The target was a protein from Lachnospiraceae annotated as an immunoglobulin, or possibly one domain of it.

Target sequence: MRSAVERETIILYNQSEGEASVYSFDPKMIRKLEKLASKYPDEIRLEKEHGDGAYTYTVPKDCVLIREPYSKERREAARQRAIQNCSKPPVRGAKAE

Starting binder sequence: GPPGVNITVTQDKNGRVTATVNVTVPEKDRAAVQKGVDDFEAAVKAQKQKPTVNAAADLSDAMYKAGFSEKDRLALRDANHRILALQ

All structures and binding outcomes described here are computed predictions, not measurements.

## Step 1: Ser60 and Glu70

The binder edits S60T and E70Q together lowered predicted affinity. In the starting design, which remained the template, Ser60 hydrogen-bonded to target Arg2. Glu70 hydrogen-bonded to target Ser3 while lying near the like-charged Glu6. Both edits were chemically modest, yet the variant could not be placed reliably on the target, and their effects could not be separated.

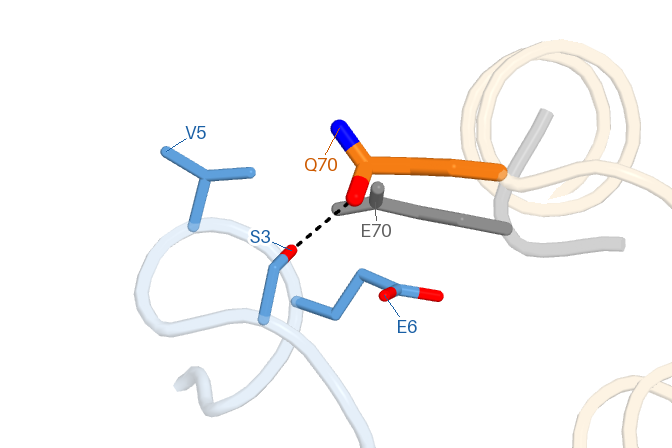
E70Q near target Ser3, Val5 and Glu6, with the old side chain in gray, the new one in orange and target residues in blue. Throughout, dashed lines are the polar contacts of just the one model drawn; some don't hold up in repeat predictions, and the text doesn't count them.

## Step 2: Tyr64 and Leu84

Y64L with L84A was disfavored by the calculation. Binder Tyr64, on helix 2, had rested against target Met1 and Arg2, whereas Leu84, on helix 3, only grazed target Leu12. No dependable complex emerged. Loss of the aromatic ring seemed the likelier cause, although this pair did not isolate it.

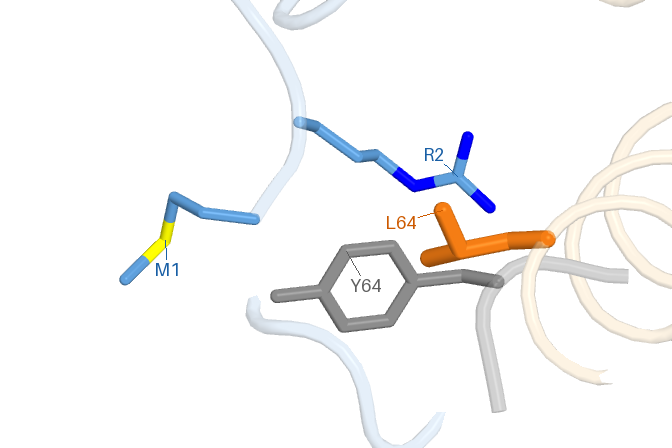
Y64L beside target Met1 and Arg2.

## Step 3: Glu70

E70H alone was predicted to weaken binding, and it left the binder's placement uncertain. Histidine removed a negative charge near target Glu6, which might have been expected to help. The result suggested that glutamate's hydrogen bond to target Ser3, or its shape, mattered more than that repulsion.

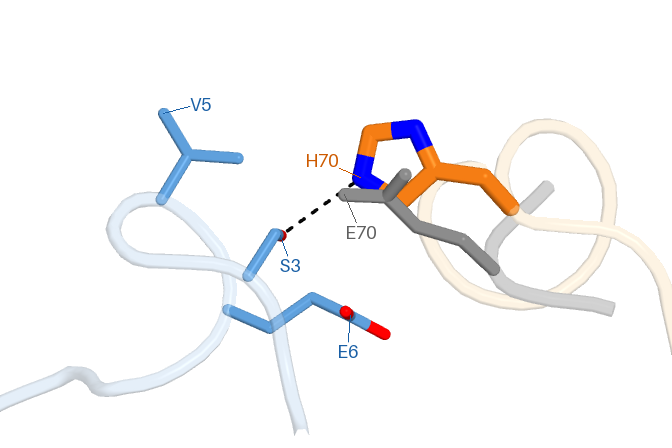
E70H with target Ser3, Val5 and Glu6.

## Step 4: Lys50 and Leu74

K50R and L74H left predicted affinity about the same. Binder Arg50 kept the lysine's salt bridge to target Glu17 and its contact with Ser21, but lost the hydrogen bond to the backbone of Glu19. Binder His74 lay against target Val5 and Glu6, as leucine had, and added a hydrogen bond to Ser3. Meanwhile, binder Ser60 and Glu70 lost their hydrogen bonds to the target. Gains and losses apparently balanced, and neither edit was kept.

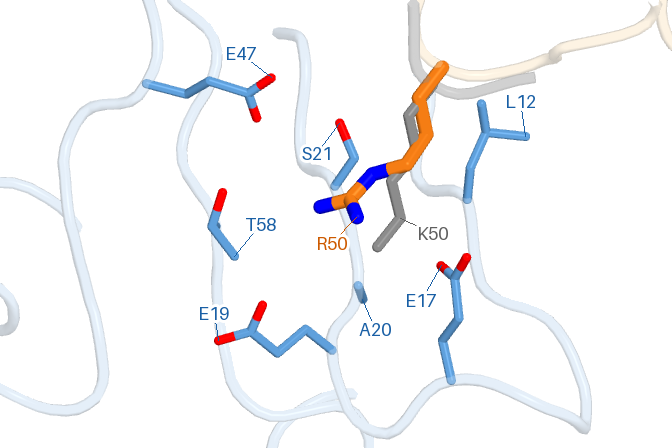
K50R among target residues including Glu17, Glu19 and Ser21.

## Step 5: Ala57 and Asp61

The calculation was essentially indifferent to A57L combined with D61N. Binder Leu57 touched the same target rings as alanine, Tyr23 and His50, so the extra bulk found no new partner. Binder Asn61 gave up the aspartate's salt bridge to target Arg2 for a hydrogen bond to the backbone of His50 and contact with Gly51. Binder Lys50 and Asn54 also gained hydrogen bonds. A charge at position 61 thus seemed replaceable, but the template stood.

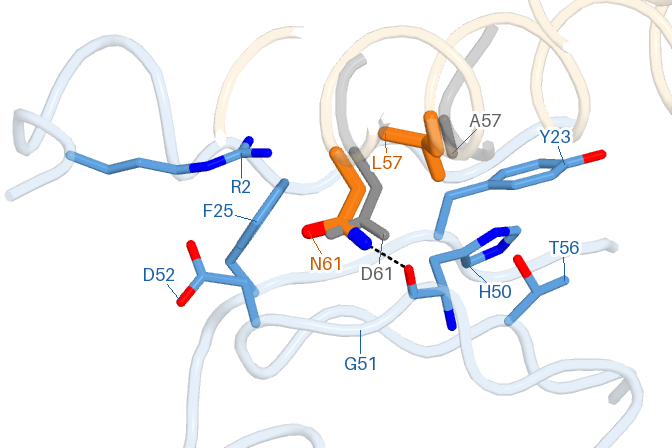
D61N and A57L near target Arg2, Tyr23, His50 and Gly51.

## Step 6: Ala57 and Asp58

Pairing A57L with D58E had a negative predicted effect, with no well-defined binding mode. Binder Asp58 had formed a salt bridge with target Lys48 and a hydrogen bond with His50. Since Leu57 had been tolerated in step 5, albeit with a different partner edit, suspicion fell on the glutamate. It preserved the charge, but its extra methylene may have spoiled the geometry of these two bonds.

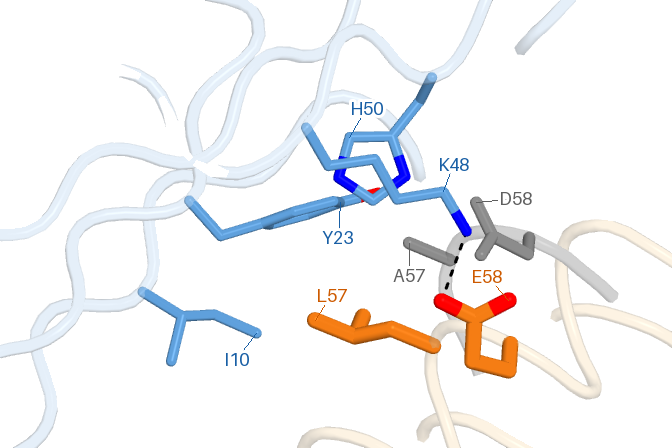
D58E and A57L with target Ile10, Tyr23, Lys48 and His50.

## Step 7: Arg73

R73T made no appreciable difference to predicted binding. Binder Arg73 formed a salt bridge with target Glu6 but also sat near the positive Arg2. Threonine replaced the bridge with a hydrogen bond to the same glutamate and removed the repulsion, plausibly an even trade. The template retained arginine.

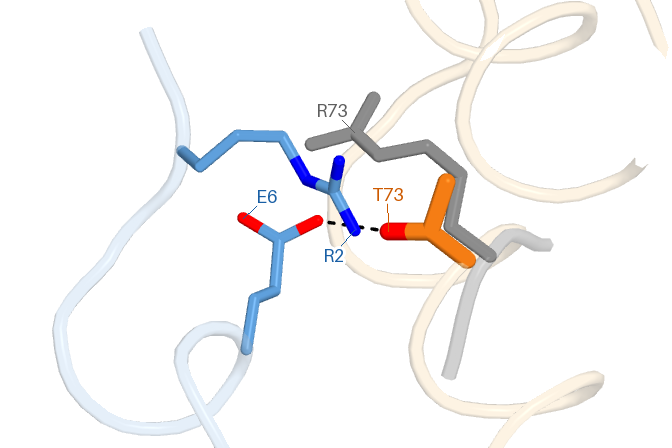
R73T between target Arg2 and Glu6.

## Step 8: Tyr64

Predicted affinity was lower with Y64D, and no reliable arrangement of the two proteins was found. An aspartate could in principle pair with target Arg2, but it offers little surface to lay against that residue and Met1. This single edit supported the idea that the binder's broad tyrosine ring was valuable for packing.

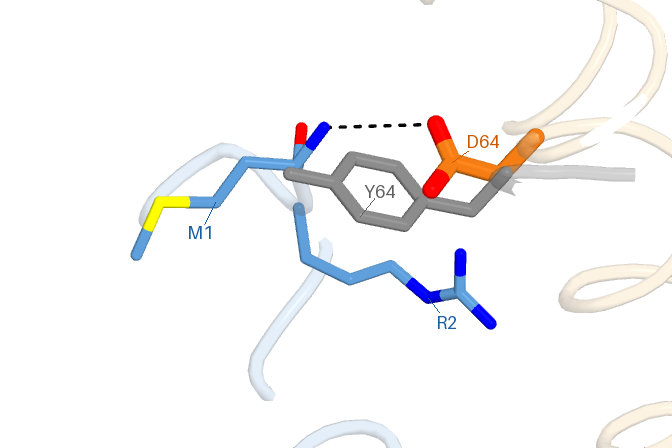
Y64D next to target Met1 and Arg2.

## Step 9: Asp61

D61Q was predicted to strengthen binding. Binder Asp61 had formed a salt bridge with target Arg2 and leaned on His50. Glutamine hydrogen-bonded to both Arg2 and Asp52 of the target and lay against His50 and Gly51. An amide can both donate and accept hydrogen bonds, which suits a site between opposite charges. Length probably mattered too, because the shorter asparagine of step 5 had bonded to neither charged residue. This variant became the template.

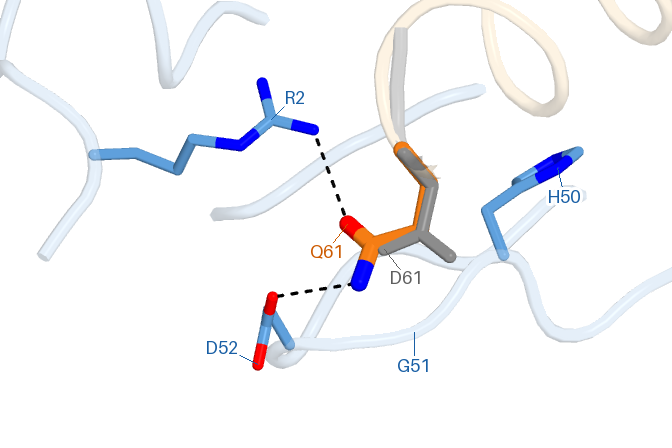
D61Q with target Arg2, His50, Gly51 and Asp52.

## Step 10: Val53 and Asn54

The calculation favored V53L together with N54D. In the template, binder Val53 contacted only target Tyr23, while leucine reached Ile10, Leu12 and Tyr23, a largely hydrophobic patch on the target's strands. Binder Asn54 had touched target His50 and Thr56 and hydrogen-bonded to the latter, but aspartate merely brushed them. Fuller nonpolar packing was a plausible source of the gain, though neither edit was tested alone. Both were carried forward.

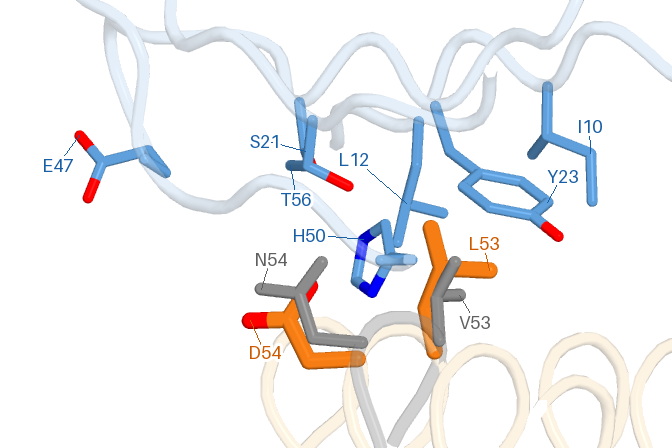
V53L and N54D near target Ile10, Leu12, Tyr23, His50 and Thr56.

## Step 11: Ala56

With A56K, predicted affinity was effectively unchanged. Binder Ala56 had no persistent contact with the target, whereas lysine reached Glu8 for a salt bridge and Tyr23 for a hydrogen bond. The new contacts did not explain the flat result, although the cost of desolvating and ordering a lysine can offset such bonds. The template was left as it was.

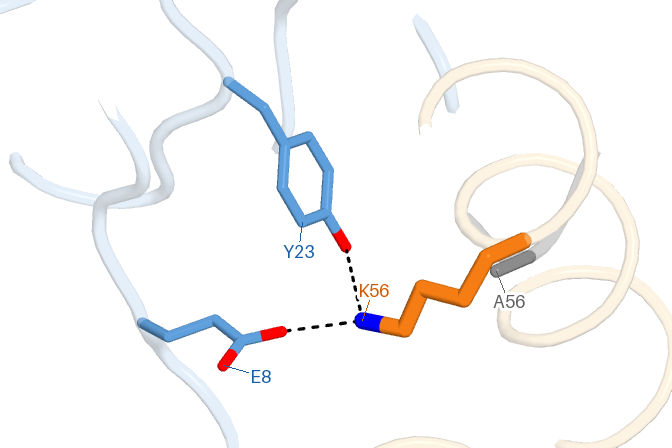
A56K with target Glu8 and Tyr23.

## Step 12: Asp54 and Asp58

The predicted effect of D54E plus D58S was negative. Binder Glu54 lost even the aspartate's marginal contact with the target. Binder Ser58 hydrogen-bonded to target Lys48, but no longer supplied a salt bridge or a bond to His50. As in step 6, the pattern suggested that position 58 suited a short carboxylate, though the accompanying edit may have contributed.

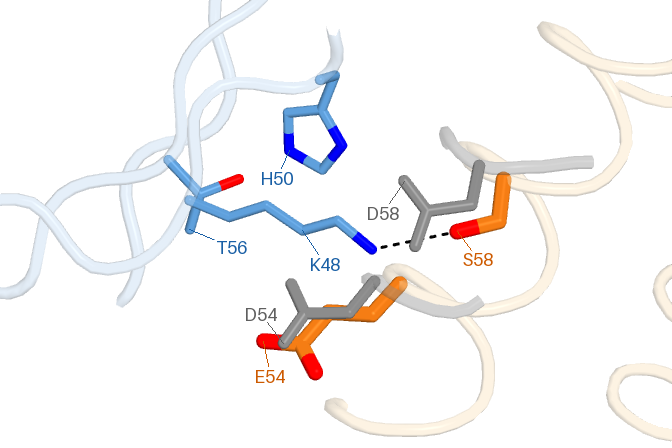
D58S and D54E near target Lys48, His50 and Thr56.

## Step 13: Tyr64 and Arg73

Y64K and R73N were jointly predicted to weaken binding. Binder Lys64 kept the tyrosine's packing on target Met1 and Arg2 and its hydrogen bond to the Met1 backbone, but lost contact with Asp52. Binder Asn73 hydrogen-bonded to target Glu6 in place of the salt bridge. Farther away, binder Lys50 lost its bonds to target Glu17 and Glu19. A similar exchange at position 73 had been neutral in step 7, which pointed tentatively to loss of the ring.

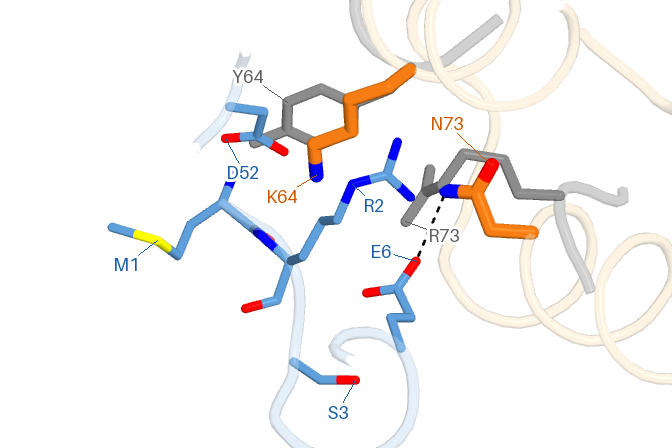
Y64K and R73N with target Met1, Arg2, Glu6 and Asp52.

## Step 14: Ser60 and Arg77

Predicted affinity fell sharply with S60W and R77I, and the complex could not be modelled with confidence. Binder Ser60 had hydrogen-bonded to target Arg2, while Arg77 had bonded to the backbone of target Val5 and lain against Glu8. Tryptophan may have crowded this polar region, and an isoleucine side chain cannot donate a hydrogen bond. Either edit could have been responsible.

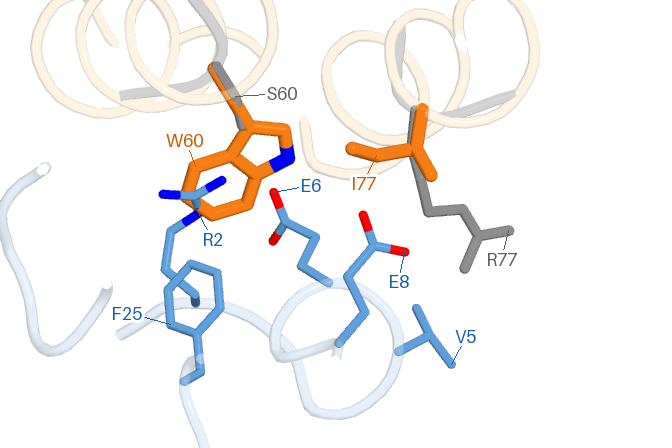
S60W and R77I laid onto the template's pose, near target Arg2, Val5, Glu6 and Glu8.

## Step 15: Asp58 and Arg73

D58L with R73K was strongly disfavored by the calculation, which found no convincing binding mode. Leucine could reproduce neither of binder Asp58's polar bonds to target Lys48 and His50. Lysine at binder position 73 preserved the positive charge that had paired with target Glu6. Because that position had tolerated even threonine, the loss of Asp58 was the more probable cause.

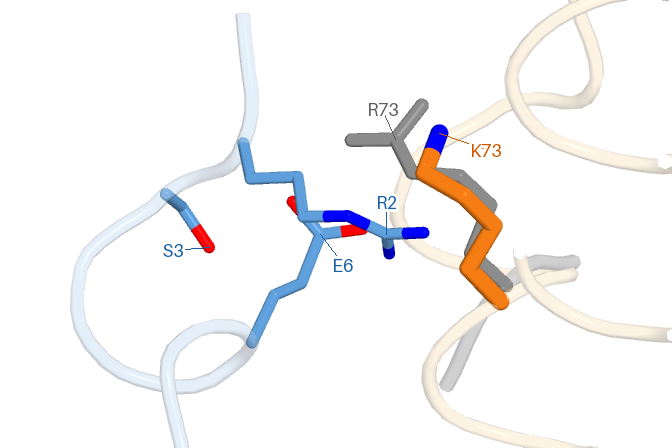
R73K near target Arg2, Ser3 and Glu6.

## Step 16: Ser60 and Gln61

S60M and Q61D gave a lower predicted affinity than the template. Binder Met60 lost the serine's hydrogen bond to target Arg2 and made only glancing contact there and at Glu6. Binder Asp61 regained its salt bridge to target Arg2 but gave up the contacts with Gly51 and Asp52. Reversing the favorable edit of step 9 probably cost something, and methionine's own share remained unknown.

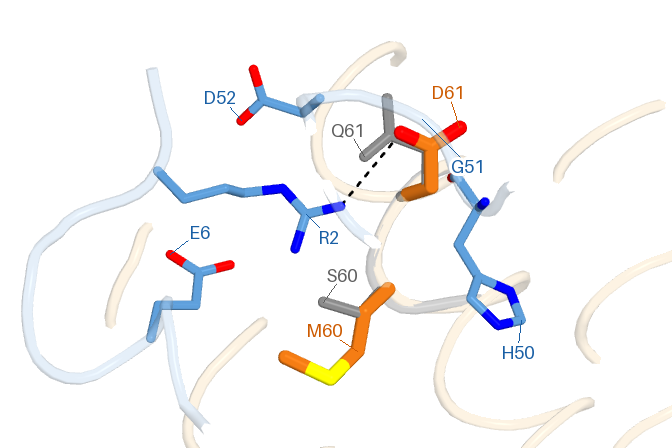
Q61D and S60M with target Arg2, Glu6, His50, Gly51 and Asp52.

## Step 17: Ala56 and Ser60

Predicted affinity was higher when A56K was combined with S60D. Binder Lys56 again bonded to target Glu8 and Tyr23. Binder Asp60 turned the serine's hydrogen bond with target Arg2 into a salt bridge, at the price of lying near the negative Glu6. Binder Gln61 and Tyr64 both lost contact with target Asp52. Since A56K alone had been neutral on this template, S60D evidently made the difference, whether by itself or in cooperation with the lysine. Both edits were retained.

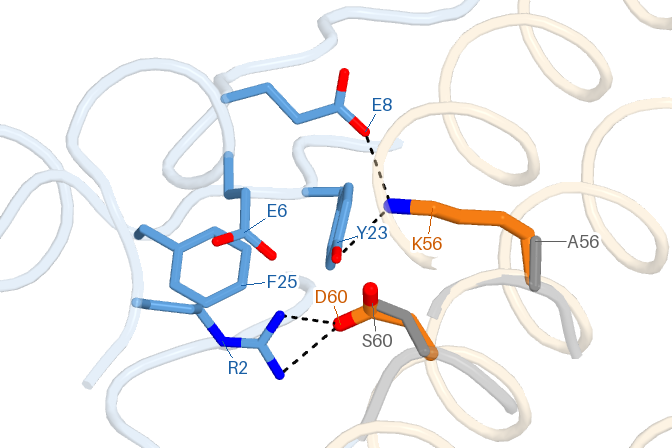
S60D and A56K with target Arg2, Glu6, Glu8 and Tyr23.

## The final design and the target's preferences

The best design carried V53L, N54D, A56K, S60D and D61Q. Its predicted affinity was far higher than that of the starting binder, and its interface was modelled with confidence.

Final binder sequence: GPPGVNITVTQDKNGRVTATVNVTVPEKDRAAVQKGVDDFEAAVKAQKQKPTLDAKADLDQAMYKAGFSEKDRLALRDANHRILALQ

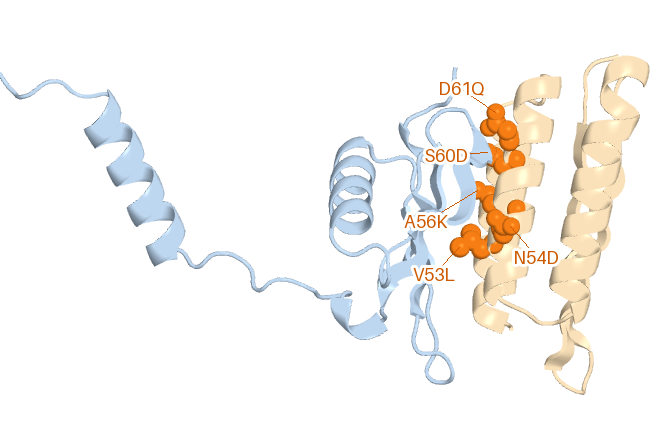
The final complex, with the target in pale blue, the binder in pale orange and side chains that differ from the start as orange spheres.

The predictions favored a binder whose helix 2 combined nonpolar packing with polar groups of the right length. Around target Arg2, they preferred a short acid at binder position 60, a long amide at 61 that also reached target His50 and Gly51, and an aromatic ring at 64 that also covered target Met1. Aspartate at 58 suited target Lys48 and His50. Leucine at 53, favored together with Asp54, covered target Ile10, Leu12 and Tyr23. Binder Lys50 and Lys56 paired with target Glu17 and Glu8, respectively, although Lys56 brought no predicted gain alone.

On helix 3, the predictions favored keeping Glu70 opposite target Ser3, and less certainly Arg77 against the backbone of target Val5. Binder positions 57, 73 and 74 appeared more tolerant. The changes to avoid were replacing Tyr64 or Glu70 and, on the evidence of paired edits only, replacing Asp58 or putting a bulky hydrophobic residue at position 60.